Researcher: This site mixes exposed strand backbone, hydrophobic patches and acidic side chains, so a binder has to cover greasy surface without stranding polar groups. The target is a type III secretion protein from Hyphomicrobiales.

Target sequence: MSIETFKSLLTAFGDGIGLPGLEPDPEGYVALGFDDLQVHLQYEADDDVVVAFCKIGTIDEDRREGILAWLLGANLFWQATRGATIAIDPVEDLVFVQQRLELERTEPARFEGWLGTFVDVADHWQGRLAAVNAGEPIDADSTPGPTAGGSDIQILV

Starting 75-residue minibinder: MIRKRVIYIVNPEELKFAAEISKEVFDNLPDGFTLRDVKDIAKKLVEELNFEPGNPDFYIALYFRLRRKYYKRKR

Co-folded model of the target and the binder:
Amino acid sequence: MSIETFKSLLTAFGDGIGLPGLEPDPEGYVALGFDDLQVHLQYEADDDVVVAFCKIGTIDEDRREGILAWLLGANLFWQATRGATIAIDPVEDLVFVQQRLELERTEPARFEGWLGTFVDVADHWQGRLAAVNAGEPIDADSTPGPTAGGSDIQILV
Amino acid sequence: MIRKRVIYIVNPEELKFAAEISKEVFDNLPDGFTLRDVKDIAKKLVEELNFEPGNPDFYIALYFRLRRKYYKRKR
């Protein structure tokens, strides 16, 4: 498996959405926009994976501890993130969703499904974080996890 | 279905420029550098070139490349 596998998967994805000739740069990197989200993709040769990451917001300093606990709870067993991880850059106070995909035995349909799910998860948590930062209650009452109804994200353990 | 979203390639020229900055920074690092040194040198270089990014994720992409190279170099 190699960067050529990633190039092939990315080209097939682009063909399916009307972006012909889509390929990463020579280092295996590309950034794709999905509405207002920017999803960064990097091929990593050491493990033969592609890494996706997407900034989803910042943290309201007045409620930092509660927000961090809530986001950590969202990661628990990947129930609310469908396999992705919510992470923070504490220097810049930026919140990301990130996930790795092993390229071994990954076919175009699996790559497309994975990326679509990743985008849906990022979109959902961007909206939840924005609402909390605007003063809405942190969901302290419920188990971290089920993304209620709107984006239809399913939790698998 | 993918058609629910507008999908596009993010400004590839600015992201290519971020890769060039990252390379320049790492080609000229002093011994004993830190990740903060790498980031500070990169920010200064962008300012000296009078570059004004149009992509709000420009510095995210630059920082990602710097961090990736930093940890690969420390192995």
């Amino acid at each position: 498996m190699s960067i050529e596998t990633f190039k092939s998967l990315l080209t097939a994805f682009g063909d399916g959405i009307g972006l012909p000739g889509l390929e990463p740069d020579p280092e295996g990197y590309v950034a794709l926009g999905f509405d207002d989200l920017q999803v960064h993709l990097q091929y990593e040769a050491d493990d033969d994976v592609v890494v996706a990451f997407c900034k989803i917001g910042t943290i309201d300093e007045d409620r930092r501890e509660g927000i961090l606990a809530w986001l950590l709870g969202a990661n628990l067993f990947w129930q609310a993130t469908r396999g992705a991880t919510i992470a923070i850059d504490p220097v810049e106070d930026l919140v990301f969703v990130q996930q790795r995909l092993e390229l071994e035995r990954t076919e175009p349909a699996r790559f497309e499904g994975w990326l679509g799910t990743f985008v849906d998860v990022a979109d959902h948590w961007q909206g939840r974080l924005a609402a909390v930062n605007a003063g809405e209650p942190i969901d302290a009452d419920s188990t971290p996890g089920p993304t209620a109804g709107g984006s239809d994200i399913q939790i698998l353990v | 279905m993918i058609r629910k979203r507008v999908i596009y390639i993010v400004n590839p020229e600015e992201l290519k420029f971020a890769a060039e900055i990252s390379k320049e920074v790492f080609d000229n690092l002093p011994d004993g550098f830190t990740l903060r040194d790498v980031k500070d040198i990169a920010k200064k270089l962008v300012e000296e070139l009078n570059f004004e990014p149009g992509n709000p994720d420009f510095y995210i992409a630059l920082y990602f490349r710097l961090r990736r190279k930093y940890y690969k170099r420390k192995r």

Modeller: The binder pairs a short strand with the target's sheet edge and lays its third helix across the sheet's face. All structures and effects on binding here are computed from predicted interfaces, not measured.

Researcher: What does I2→L do? In the binder's opening loop, I2 has no consistent partner.

Modeller: Predicted binding is about the same, so the starting design remains the parent, the best so far. L2 meets target F13, F34 and G116, but binder R5 loses its packing against target F34, which may cancel the gain.

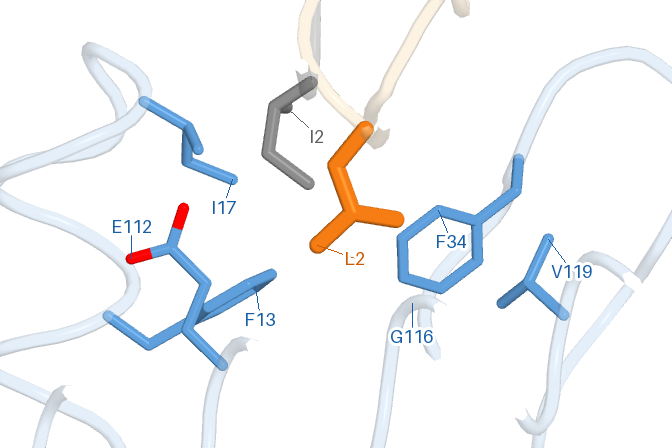
I2→L, with the old side chain gray, the new one orange, and target residues including F13, F34 and G116 blue. The close-ups each come from a single predicted structure, whose polar contacts are dashed; the text goes by what most predictions agree on, which may be fewer bonds.

Researcher: And Y63→L, in the third helix? Y63 also lacks a regular target contact.

Modeller: The modelled interaction gets weaker. L63 only grazes target D89. The contacts don't explain the loss; perhaps the ring supports the binder's own fold.

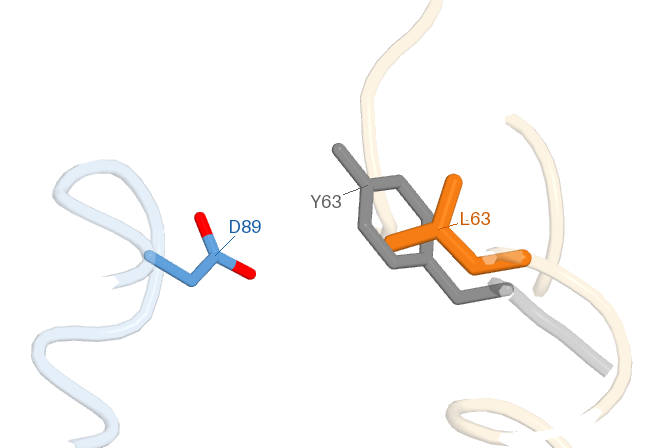
Y63→L beside target D89.

Researcher: What about A61→M with K72→Y, in that same helix? A61 brushes target Y29 and H40, and K72 brushes target E44.

Modeller: The pair is predicted to leave binding essentially unchanged and is not kept. M61 rests against target Y29, Y72 finds no lasting partner, and binder R75 loses its salt bridge to target D46, possibly an even trade.

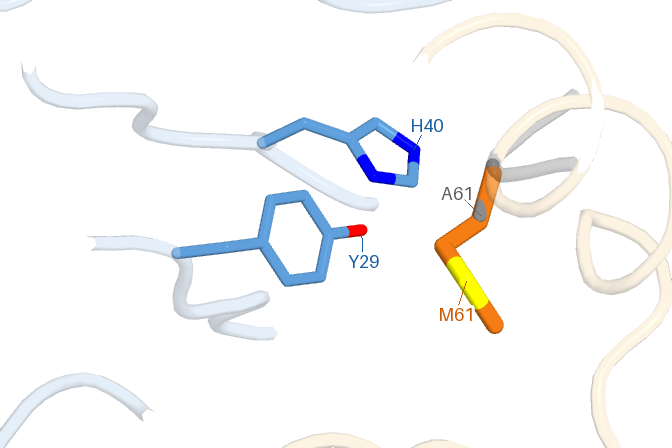
A61→M with target Y29 and H40.

Researcher: How do D57→S and R65→W fare? Loop residue D57 lies against target Q38 and H40, hydrogen-bonding to the latter. R65, in the third helix, touches target Y29 and forms a salt bridge with target D25.

Modeller: They are predicted to weaken binding greatly. The binder cannot be placed reliably, so its new contacts are unknown. Removing two polar anchors may be responsible, but neither mutation can be singled out.

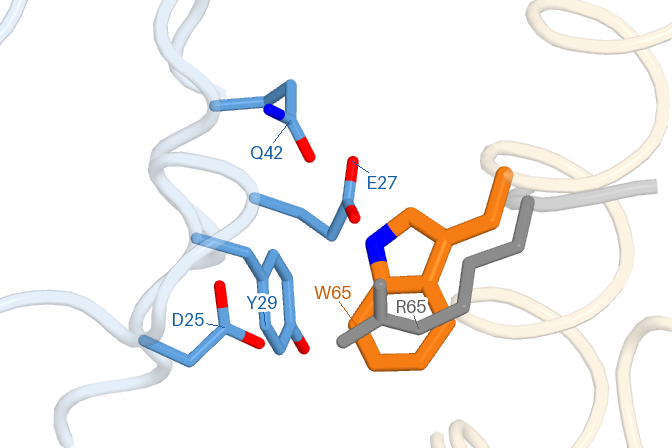
R65→W with target D25, E27, Y29 and Q42.

Researcher: And I7→V with Y63→R? Strand residue I7 sits against target I17 and F34, while Y63 has no settled partner.

Modeller: This variant is expected to be a weaker binder. V7 keeps both contacts and R63 gains a salt bridge to target D89, so the contacts offer no clear cause. Reduced bulk on the strand or loss of the ring could matter.

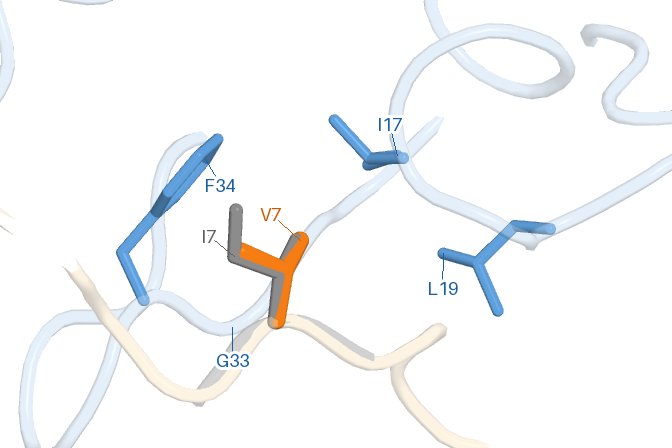
I7→V with target I17, L19, G33 and F34.

Researcher: What of F64→H with R65→K, neighbours in the third helix? F64 contacts target Q42 and F53, and R65 engages target D25 and Y29.

Modeller: Together they are predicted to strengthen binding, and this variant becomes the parent. H64 keeps both partners, adds target Y29 and hydrogen-bonds to target Q42, while K65 preserves the old contacts. Binder R67 also gains a salt bridge to target D89. A ring that can hydrogen-bond plausibly suits this partly polar patch, though the credit belongs to the pair.

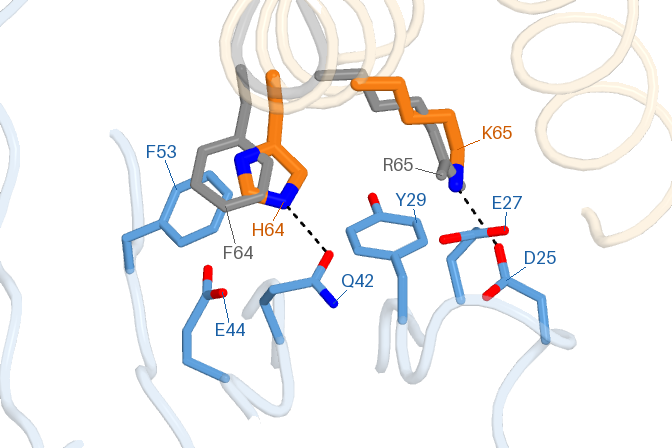
F64→H and R65→K among target residues including D25, Y29, Q42 and F53.

Researcher: How about I2→V with K39→R? In this parent I2 nestles among target F13, F34, E112, L115 and G116. K39, in the second helix, forms a salt bridge with target E92.

Modeller: That is predicted to impair binding. V2 moves to target D152, and R39 touches target V91 and E92 without the salt bridge. Vacating the hydrophobic patch or losing that charge pair could each contribute.

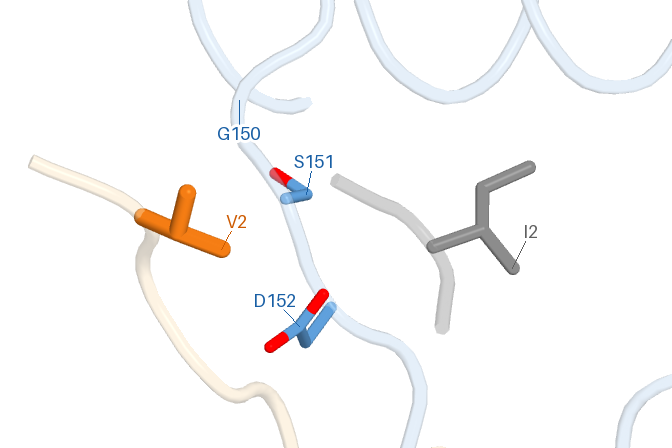
I2→V near target G150, S151 and D152, with the old binder overlaid on the new pose.

Researcher: And H64→K alone? H64 touches target Y29, Q42 and F53, with a hydrogen bond to the glutamine.

Modeller: A weaker binder is expected. K64 retains target F53 and forms a salt bridge with target E44, but gives up the other two partners. The charge pair apparently cannot replace the ring's fit.

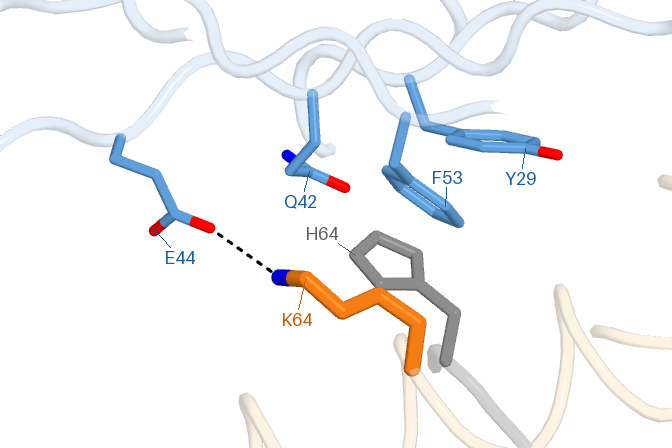
H64→K with target Y29, Q42, E44 and F53.

Researcher: What happens with Y8→F and R68→N? Strand residue Y8 pairs with target G33 and hydrogen-bonds to the backbone of target D35. R68, in the third helix, touches target Q42 and pairs its charge with target E44.

Modeller: The modelled interaction gets much weaker. F8 keeps the strand pairing but, lacking a hydroxyl, loses the bond to target D35. The shorter, neutral N68 hardly reaches target E44. Either polar loss may be costly.

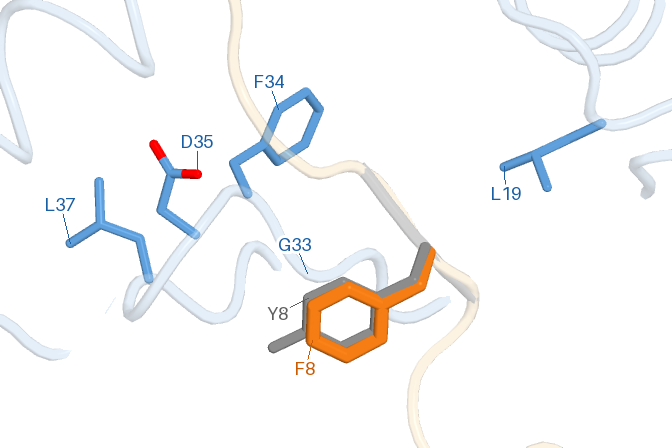
Y8→F with target residues including G33, F34 and D35.

Researcher: And N55→E? This loop asparagine hydrogen-bonds to target Q38.

Modeller: It is predicted to weaken binding. E55 holds no persistent contact. The lost hydrogen bond is a likely cause, and extra negative charge may suit this acidic target poorly.

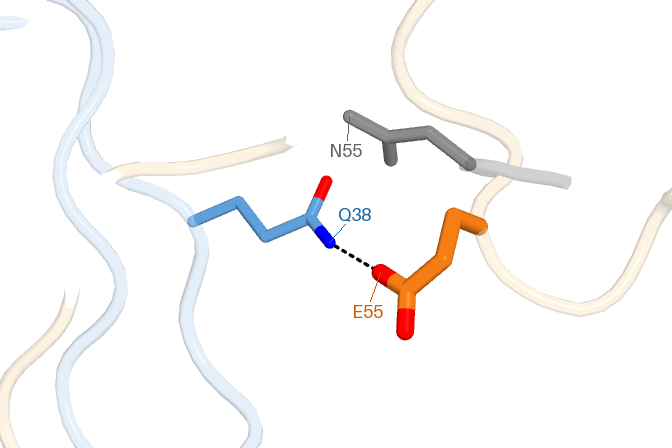
N55→E beside target Q38.

Researcher: What does Y8→Q do? Y8 still lies against target G33 and bonds to the backbones of target G33 and D35.

Modeller: It is predicted to improve binding and is carried into the parent. Q8 contacts target L22, V30 and L32, and the strand slips by one residue: binder I7 now pairs with target G33, and binder I9 replaces V10 opposite target A31. The gain may come from this new register more than from glutamine's own contacts.

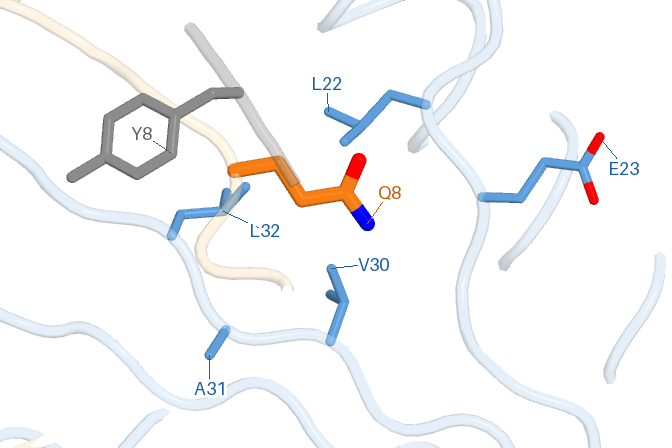
Y8→Q near target residues including L22, V30 and L32, with the old binder overlaid on the new pose.

Researcher: And V6→G? On the strand, V6 now tucks against target I17, F34 and I153.

Modeller: This is expected to be a far weaker binder. G6 has no stable contact, and the pose shifts. Glycine probably both empties the hydrophobic patch and loosens the strand.

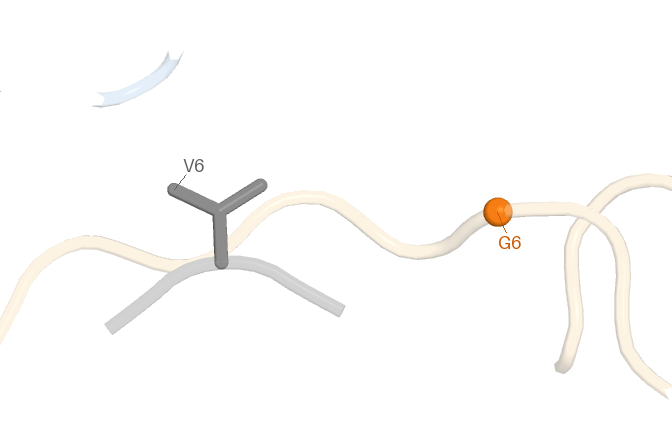
V6→G, with the old binder overlaid on the new pose and no target residue close enough to draw.

Researcher: How does Y63→L fare in this parent, where Y63 has no consistent target partner?

Modeller: It is predicted to impair binding severely, and no reliable bound arrangement emerges. Direct contacts cannot explain that. Every variant replacing this tyrosine does worse, which suggests a structural role.

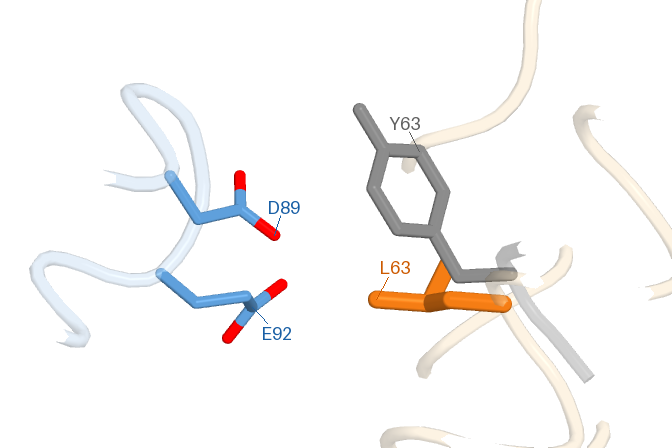
Y63→L with target D89 and E92.

Researcher: What about K4→S with V6→G? Loop residue K4 touches target F34 and V119, forms salt bridges with target D35 and D123, and makes backbone bonds with target D152 and Q154. V6 covers target I17, F34 and I153.

Modeller: The modelled interaction gets weaker. S4 disengages, while G6 bonds through its backbone to target D35 and binder V10 again pairs with target A31. The strand seems to revert to its earlier register, perhaps cushioning the loss of valine.

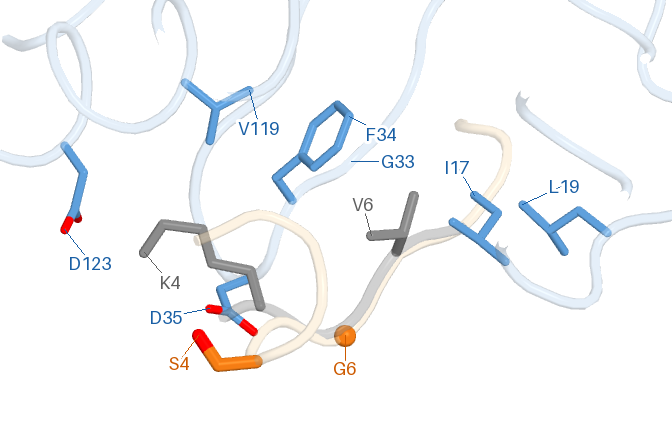
K4→S and V6→G with target residues including F34, D35, V119 and D123.

Researcher: And I2→P with V6→G? I2 contacts target F34, G116, D152 and I153, sharing a backbone hydrogen bond with the last. V6 lies against target I17, F34 and I153.

Modeller: These are predicted to weaken binding. P2, which has no backbone NH to donate, keeps no regular contact, and G6 bonds to the backbone of target D35. Losing two hydrophobic anchors is a plausible cause, although proline's share is unclear.

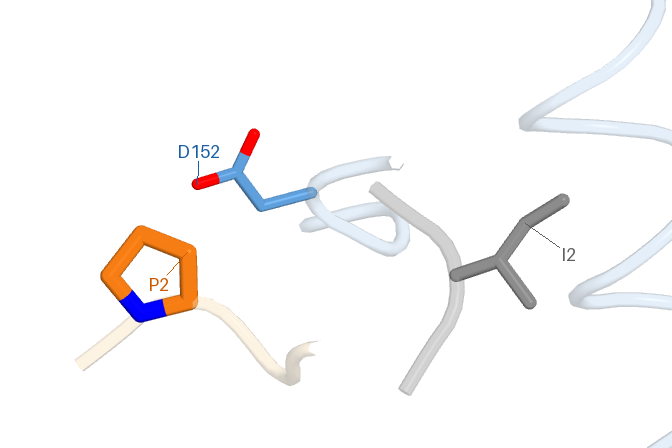
I2→P near target D152, with the old binder overlaid on the new pose.

Researcher: What of K39→V with P56→D? K39 has its salt bridge to target E92, and loop residue P56 just skims target Q38.

Modeller: A much weaker binder is expected. V39 touches target V91 instead, and D56 finds no partner. Binder N55 and D57 lose their hydrogen bonds to target Q38 and H40. Replacing a rigid proline may unsettle this loop, but the missing salt bridge could also matter.

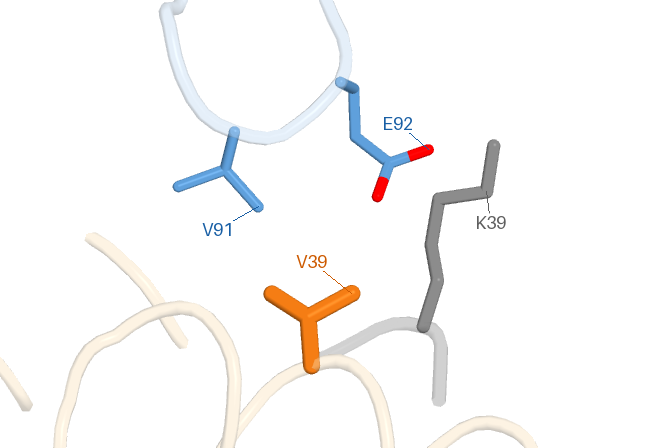
K39→V with target V91 and E92.

Researcher: Which design comes out best overall?

Modeller: The one carrying Y8→Q, F64→H and R65→K, which is predicted to bind far more strongly than the start and has a confidently modelled interface.

Final sequence: MIRKRVIQIVNPEELKFAAEISKEVFDNLPDGFTLRDVKDIAKKLVEELNFEPGNPDFYIALYHKLRRKYYKRKR

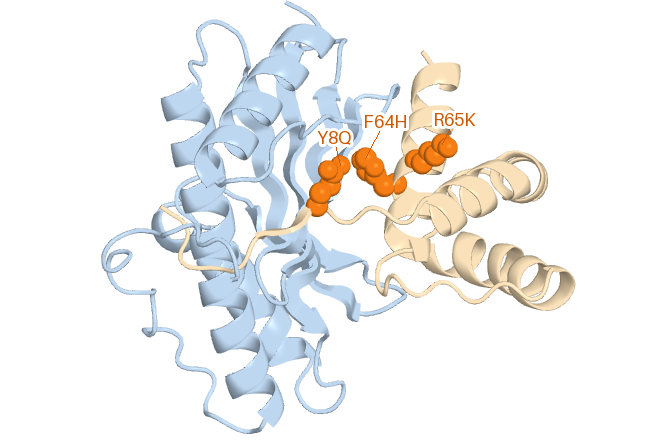
The final complex, with the target pale blue, the binder pale orange and the side chains from Y8→Q, F64→H and R65→K as orange spheres.

Researcher: So what does this target want from a binder?

Modeller: The predictions favor a strand paired with target A31, G33 and D35, with glutamine at binder position 8. Hydrophobic side chains at binder positions 2 and 6 cover the patch around target F34, and a positive residue at position 4 meets target D35 and D123.

Across the sheet, they favor hydrophobic binder I60 against target L94 and F96, and a polar ring at binder position 64 against target Q42 and F53, accompanied by K65. Binder N55 and D57 supply short hydrogen-bonding groups for target Q38 and H40, while binder K39, R68 and R75 offer positive charges to target E92, E44 and D46.

In the binder, they argue against glycine at position 6, lysine at 64, added acidic residues at 55 or possibly 56, and replacing Y63, however little it touches. A new salt bridge alone is no assurance of stronger predicted binding.